This site asks a binder to satisfy two kinds of chemistry at once. One part is greasy, lined with phenylalanine, isoleucine and leucine side chains that favor close, water-free contact. Beside it lie lysines, glutamates, a serine and exposed backbone, which lose their bonds to water when covered and need polar partners in return. A good binder has to fill the first part without leaving the second unsatisfied.

The target is the cell division protein SepF, possibly a single domain of it, and the binder is a 72-residue miniprotein. Everything said here about structure and ranking is computed by a structure prediction model, not measured, and real binding may differ.

Target sequence: MVLERIFGKSLKDVEEEDEEYIDFNKIIEKPKNVEGKMEIKIEKLLEFRDAEKIQREVREGKIVLAETEELKEKDIGELKRAIERIKKTIIAIDGDIVMGPKSILIVCPGSVVISRRK
Starting binder: SVELEAELEGVTVSVYSDNTIKLEDEDGSIRLSLLQVIAIGVAAERSSESKSLKDFGKAILEALEELEKELQ

Backbone model:
């Protein structure tokens, strides 16, 4: 099966790197795909104004993983407003935004979900 | 249709026939390609400052290893 080879290589390559983001092209070693670079940023969404940095990063083509649990428990209204602000950027760039497991908000630029969205 | 499914740390990981992966619990769900899921899992597990994010990454990577064994 091809899955074990790809999976094992990706994990090994990432574990050997000391970076704050992951470059899919480097891990997968897919040749000649200069547009396949994918950066992932970890953020904490602790208050409404944190939405701005997430908006900027997703406009730059990065996937943003935002911790929301703390804000959700403290002020769910503020969390909803922050998500609505981020959604405006997502609509503009034809990206995607979903609340994932463990209250991790996942924000994707359009280039990341290209296989399921045109 | 779902071809394989695993549940670890309260997160359900489902592999679909179109080679996409669904991650889901009571908080939410997302469906992505295998490579996107691997990248997200590694990035989340390497977070040193958040237990919630580390648990999310751990659950993803362990579930993928379980499913990989079943695909062998």
């Amino acid at each position: 099966m091809v899955l074990e080879r790809i999976f094992g290589k990706s994990l090994k390559d990432v574990e050997e790197e000391d970076e704050e983001y992951i470059d899919f092209n480097k891990i997968i070693e897919k040749p000649k795909n200069v547009e396949g670079k994918m950066e992932i940023k970890i953020e904490k969404l602790l208050e409404f104004r944190d939405a701005e940095k997430i908006q900027r990063e997703v406009r730059e083509g990065k996937i943003v993983l935002a911790e929301t649990e703390e804000l959700k428990e403290k002020d769910i209204g503020e969390l909803k407003r922050a998500i609505e602000r981020i959604k405006k950027t997502i609509i503009a760039i034809d990206g995607d935004i979903v609340m994932g497991p463990k209250s991790i908000l996942i924000v994707c630029p359009g280039s990341v979900v290209i296989s399921r969205r045109k | 249709s779902v071809e394989l499914e695993a549940e670890l740390e309260g997160v359900t990981v489902s592999v679909y026939s179109d080679n996409t992966i669904k991650l889901e619990d009571e908080d939410g769900s997302i469906r992505l390609s295998l490579l996107q899921v691997i990248a997200i899992g590694v990035a989340a597990e390497r977070s040193s400052e958040s237990k919630s994010l580390k648990d999310f990454g751990k659950a993803i990577l362990e579930a993928l290893e379980e499913l990989e064994k079943e695909l062998q």

In the starting model, the binder's first helix lies over target residues F24, I28, M38 and I40. Its second helix reaches target residues I42, E67 and I104 near its beginning and L3 near its end. Binder strands and loops cover the target's P101, K102 and S103, and S29 of the binder pairs backbone to backbone with M99 of the target.

The template is the best design so far. Each variant is built from it and replaces it only by ranking better; otherwise the template stands.

What does E68Q do, late in the binder's second helix? E68 lies against target L3, with its negative charge close to that of target E4.

Result: the variant ranks level with the template. The pose shifts, and Q68 makes only slight contact with target F7. Binder I38 gains target F24 while A39 loses it. Removing a like-charge pairing might be expected to help, but the shift in pose may offset it.

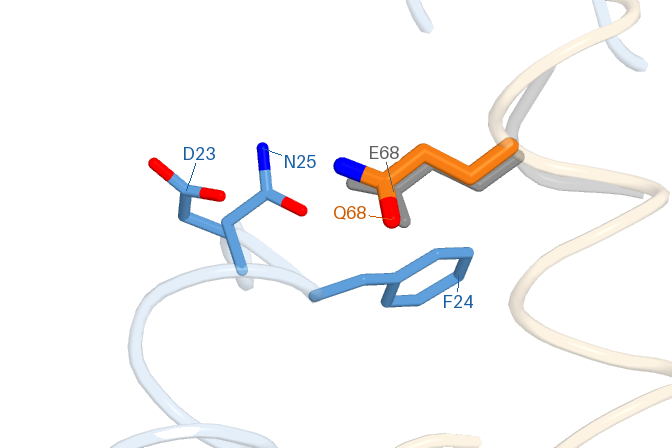
Close-up of E68Q, the old binder laid onto the new pose, with the old side chain gray, the new one orange, and target residues D23, F24 and N25 blue. Each close-up shows one of several predicted models, with close polar atoms joined by dashes; the text follows the consensus of the predictions, so the two can differ.

What does E49D do, in the loop before the second helix? E49 only grazes target K44.

Result: the predicted affinity hardly moves. D49 makes the same light contact with K44. The replacement shortens the side chain but keeps its negative charge, which probably explains why so little changes.

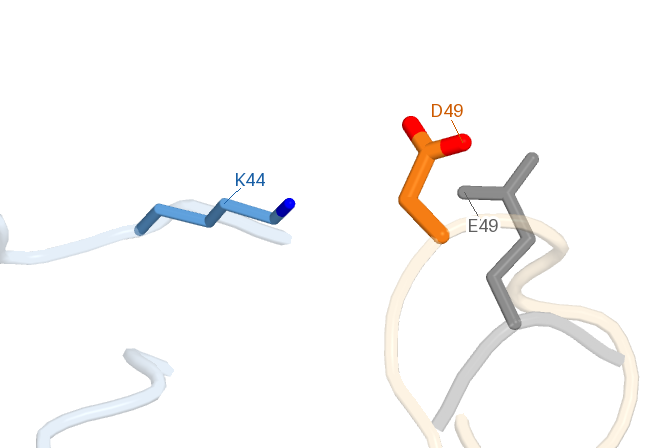
Close-up of E49D with target residue K44.

What does E65M do, in the second helix? E65 has no lasting contact with the target.

Result: there is no clear change in rank. M65 finds no steady partner either, although the pose shifts and binder A39 loses its contact with target F24. A side chain that touches little has little to lose, which is the likely reason.

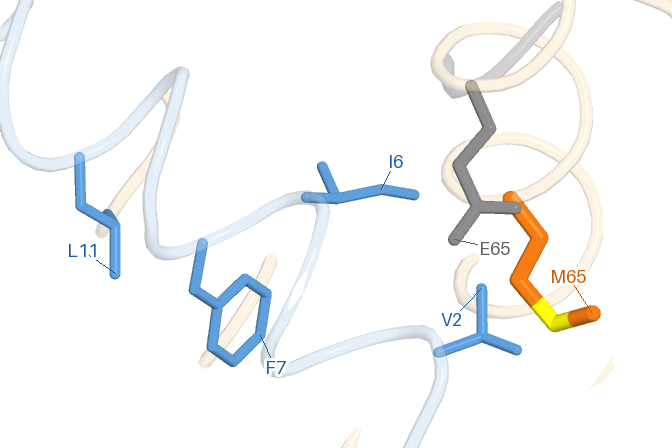
Close-up of E65M with target residues V2, I6, F7 and L11.

What does L53F do, near the start of the second helix? L53 sits against target I42 and I104, in the greasy part of the site.

Result: the variant is about as likely to bind as the template, by the model. F53 keeps both contacts and adds target L65, A66 and E67. The pose also shifts: binder E9 forms a salt bridge with target K102 but gives up its backbone hydrogen bond there, and L23 loses target P101. The larger ring probably gains surface at one end while contacts are lost at the other.

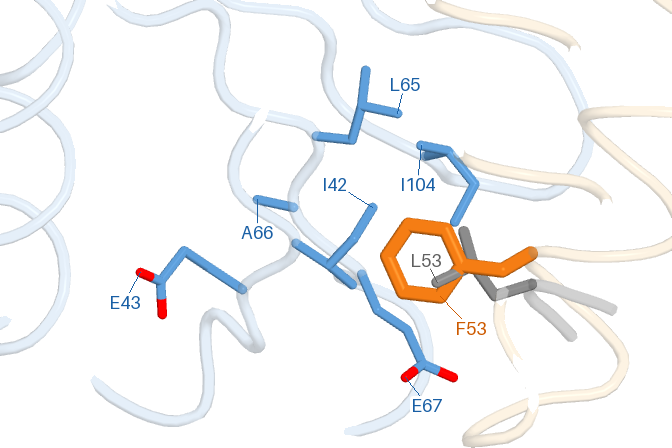
Close-up of L53F with target residues I42, E43, L65, A66, E67 and I104.

What does L32V do, in the binder's fourth strand? L32 has no steady contact with the target.

Result: the variant ranks worse. The model gives no placement sure enough to read new contacts from. With no target contact to lose, the cause may lie inside the binder, where valine fills less space than leucine, but the contacts cannot show this.

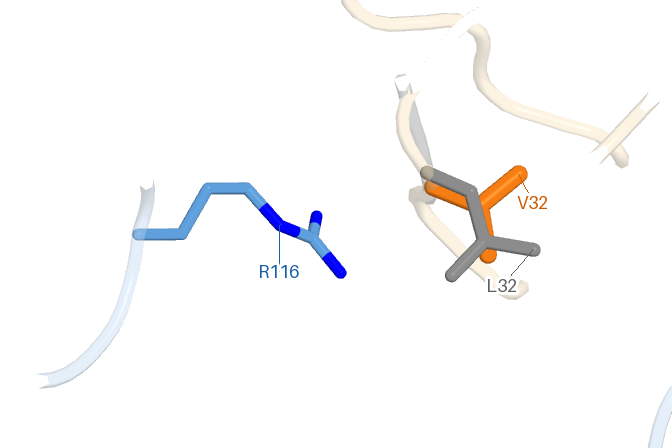
Close-up of L32V, the variant laid onto the earlier design's pose, with target residue R116.

What does S29R do, also in the fourth strand? S29 pairs with target M99 through backbone hydrogen bonding.

Result: predicted affinity falls. The variant's pose is too uncertain to say whether the pairing survives. Arginine is much larger than serine and charged, and this may suit a spot beside a methionine poorly.

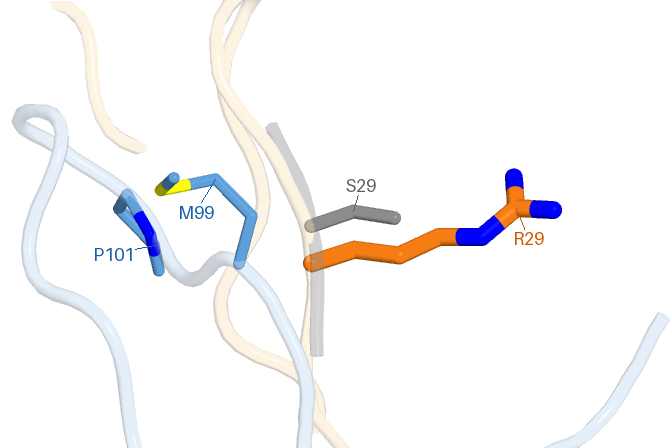
Close-up of S29R with target residues M99 and P101.

What does L71M do, near the end of the second helix? L71 rests on target L3.

Result: the rank stays essentially where it was. M71 keeps the contact with L3, and binder L34 picks up target I6. Methionine is also greasy and close to leucine in size, so it is a plausible stand-in.

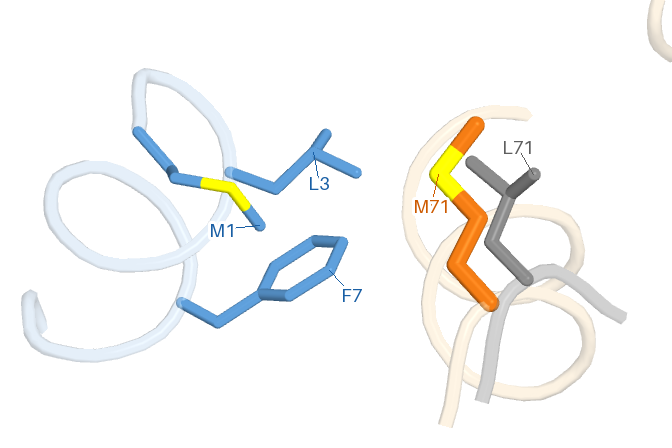
Close-up of L71M with target residues M1, L3 and F7.

What does L32F do, at the strand position where valine was tried? L32 again starts with no steady target contact.

Result: the variant is less likely to bind, by the model. Once more the predicted pose is too unsure to supply contacts. Valine is smaller than leucine and phenylalanine is larger, so the position may be sensitive to size in both directions.

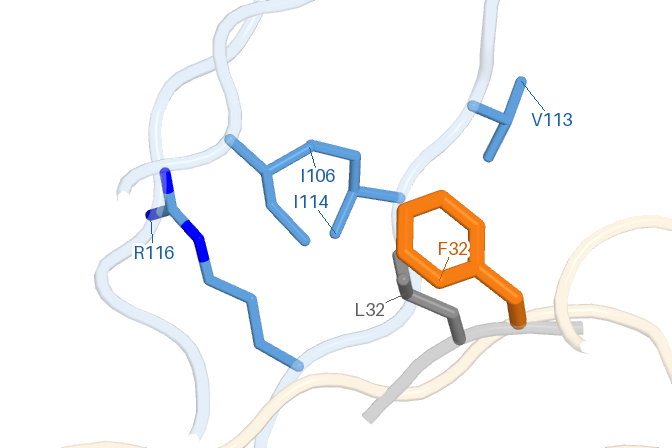
Close-up of L32F with target residues I106, V113, I114 and R116.

What does A39W do, in the middle of the first helix? A39 touches target F24.

Result: the variant ranks lower than the template. No reliable pose emerges. Tryptophan is far bulkier than alanine, and there may be no room for it where the helix lies close to the target.

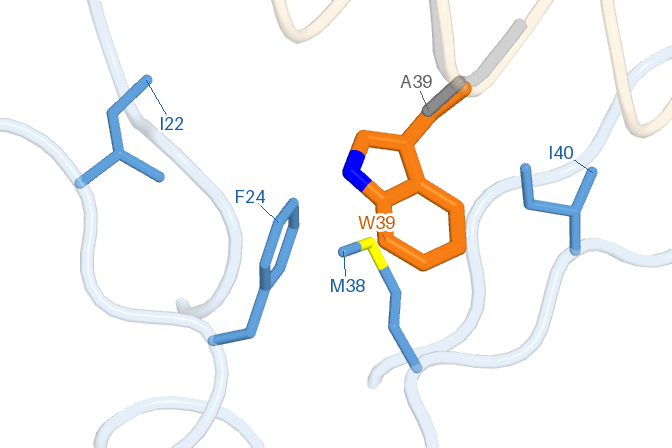
Close-up of A39W with target residues I22, F24, M38 and I40.

What does F56W do, in the second helix? F56 covers target P101, K102 and I104.

Result: the predicted affinity drops. The model does not commit to a binding pose, so the fate of those three contacts is unknown. Both side chains are aromatic, which makes the extra size of tryptophan the likelier problem.

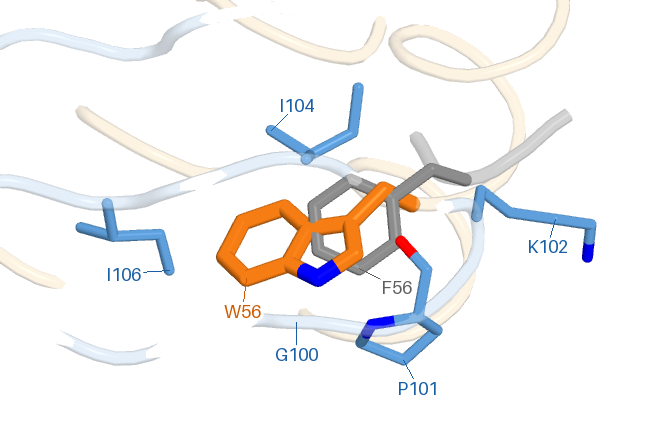
Close-up of F56W with target residues G100, P101, K102, I104 and I106.

What does E49K do, at the loop position where aspartate was tried? E49 lies lightly against target K44.

Result: this one ranks worse. Its placement is not trustworthy enough to describe. Aspartate keeps the negative charge and costs nothing, whereas lysine brings a positive charge toward a target lysine, so repulsion is a reasonable suspect.

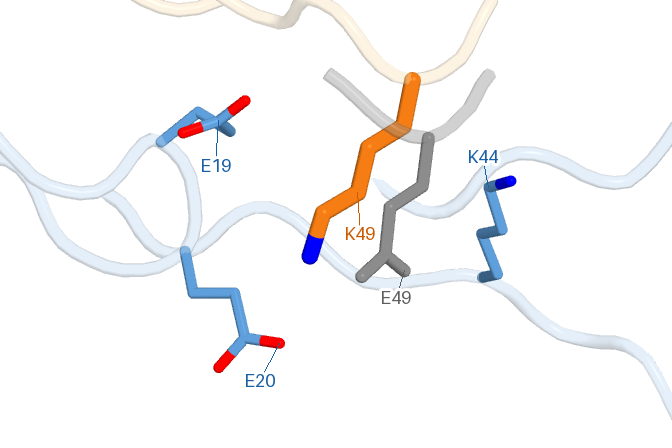
Close-up of E49K with target residues E19, E20 and K44.

What does Q36N do, near the start of the first helix? Q36 sits against target M38.

Result: the variant ranks far better and becomes the new template. N36 still touches M38, so the direct contact looks the same. Elsewhere the pose shifts: binder R31 forms a hydrogen bond to the backbone of target R117, and A39 loses target F24. The shorter side chain may let the helix settle differently, but the contacts don't account for so large a gain.

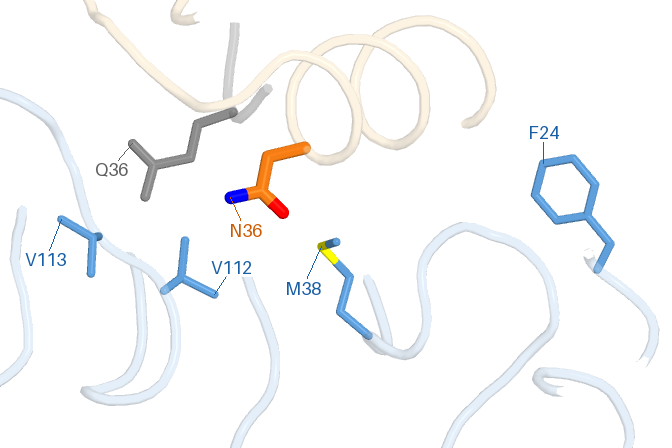
Close-up of Q36N with target residues F24, M38, V112 and V113.

What does L53Q do in the N36 template? L53 now contacts target I42, L65 and I104.

Result: the variant neither gains nor loses noticeably in rank. Q53 still lies against I42 and I104, reaches target E67, and forms a hydrogen bond to the backbone of L65. That new bond may make up for putting a polar group in greasy surroundings.

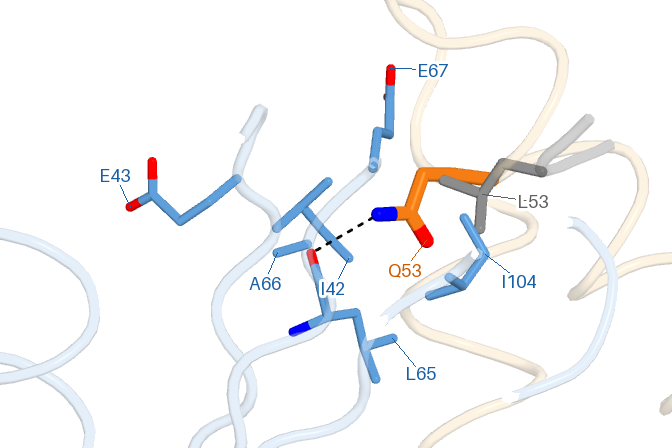
Close-up of L53Q with target residues I42, E43, L65, A66, E67 and I104.

What does D25A do, in the binder's third strand? The side chain of D25 forms a hydrogen bond to the backbone of target K102 and also touches target P101.

Result: the variant ranks far worse. No dependable pose is predicted. Alanine cannot form the side-chain hydrogen bond, and its loss is the likeliest reason for the fall.

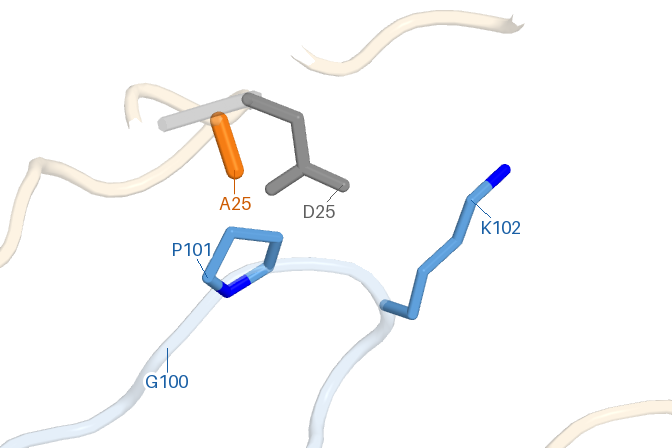
Close-up of D25A, the variant laid onto the earlier design's pose, with target residues G100, P101 and K102.

What does S52N do, at the start of the second helix? S52 forms a hydrogen bond to target E69.

Result: the variant ranks better, and the template now carries both N36 and N52. N52 keeps the bond to E69, adds one to the backbone of target K102, and lies against K102 as well. Binder I38 gains target I27, while R31 loses its bond to R117. Asparagine's longer polar side chain probably helps by serving both partners.

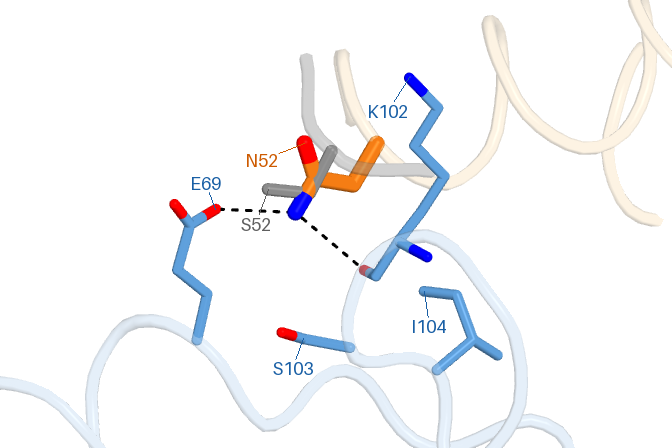
Close-up of S52N with target residues E69, K102, S103 and I104.

What does E65K do, at the helix position where methionine was tried? E65 only brushes target I28 in this template.

Result: the ranking is effectively unchanged. K65 lightly touches target F24 and I28. Binder R31 regains its bond to the backbone of R117, while L67 loses target F7. Greasy and positively charged replacements both leave the rank alone, as expected of a side chain at the margin of the interface.

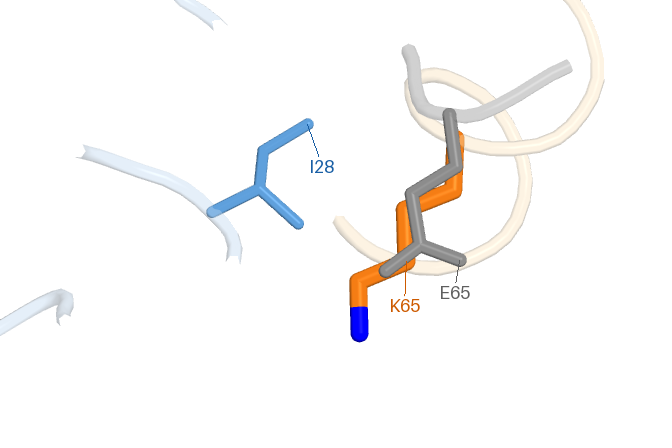
Close-up of E65K with target residue I28.

What does L53Q do now that the template also carries N52? L53 contacts target I42, L65, E67 and I104.

Result: predicted affinity falls steeply. Q53 again touches I42, E67 and I104 and bonds to the backbone of L65, much as before. This time, though, the pose shifts: binder E9 loses its backbone hydrogen bond to target K102, V11 loses K102, and L23 loses P101. Glutamine's polarity in a greasy spot may play a part, but the contacts don't settle why the same replacement is harmless in one template and costly in the next.

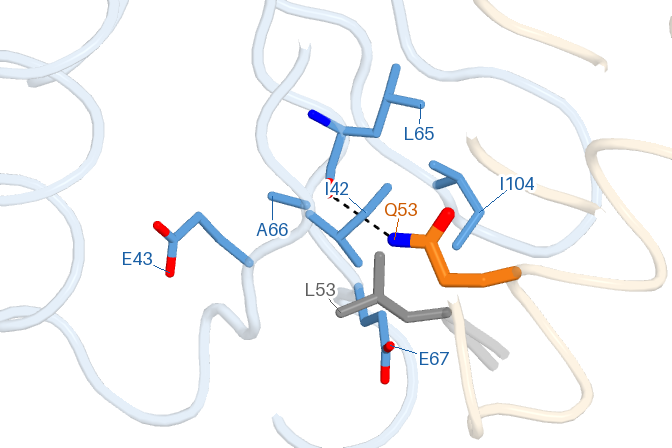
Close-up of L53Q with target residues I42, E43, L65, A66, E67 and I104.

What does S29E do, at the strand position where arginine was tried? S29 pairs backbone to backbone with target M99.

Result: the variant ranks lower. E29 keeps the pairing with M99, so losing it is not the cause. Binder L64 gains target F7, while L67 and L71 lose it. Arginine and glutamate carry opposite charges and both rank worse, so a large charged side chain of either sign seems to suit this spot poorly.

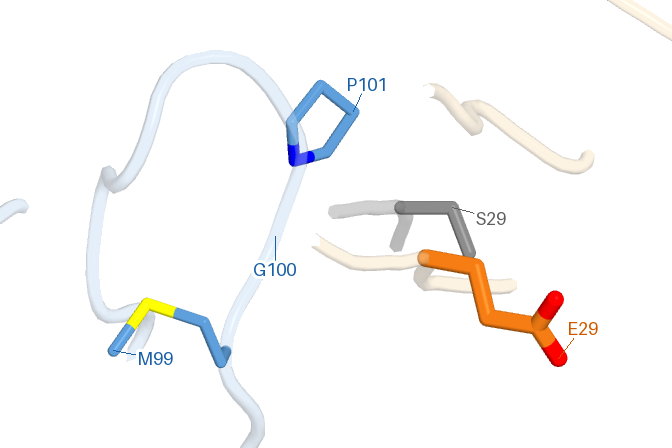
Close-up of S29E with target residues M99, G100 and P101.

The best design overall is the template carrying Q36N/S52N, which ranks far better than the starting binder.

Final binder: SVELEAELEGVTVSVYSDNTIKLEDEDGSIRLSLLNVIAIGVAAERSSESKNLKDFGKAILEALEELEKELQ

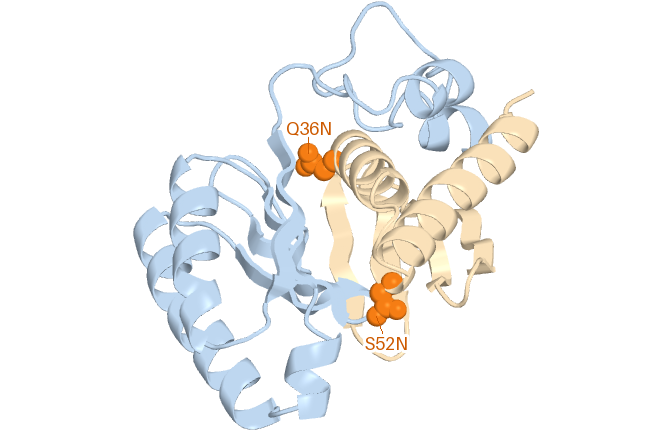
The whole final complex, target pale blue and binder pale orange, with the side chains that differ from the start shown as orange spheres.

What does this target want from a binder? The predictions favor a greasy core with exact polar contacts around it. In the second helix, F56 covers target P101 and K102, and tryptophan is a poor substitute. L53 fills the pocket formed by target I42, L65 and I104. Phenylalanine is tolerated there in the starting design, but glutamine is risky, since its effect depends on the rest of the binder. At the far end of that helix, L71 meets target L3 and F7, and methionine serves about as well.

Around target K102, the predictions favor side chains that can hydrogen-bond to its backbone. D25 does this, and alanine in its place is very costly. N52 does it too, while also holding target E69, and it outranks serine.

In the first helix, asparagine at 36 is strongly preferred to glutamine, for reasons the contacts leave open. Position 39 should stay small, given how poorly tryptophan fares. In the fourth strand, S29 is best left small and uncharged, and L32 left as leucine, since both a smaller and a larger side chain rank worse.

At the margins there is more freedom. Position 65 accepts methionine or lysine, and position 68 accepts glutamine. Position 49 accepts either acid, but lysine, which faces target K44, is best avoided. Other contacts, such as binder D27 with target S103, look useful in the model but are never tested by replacement, so their importance remains a guess.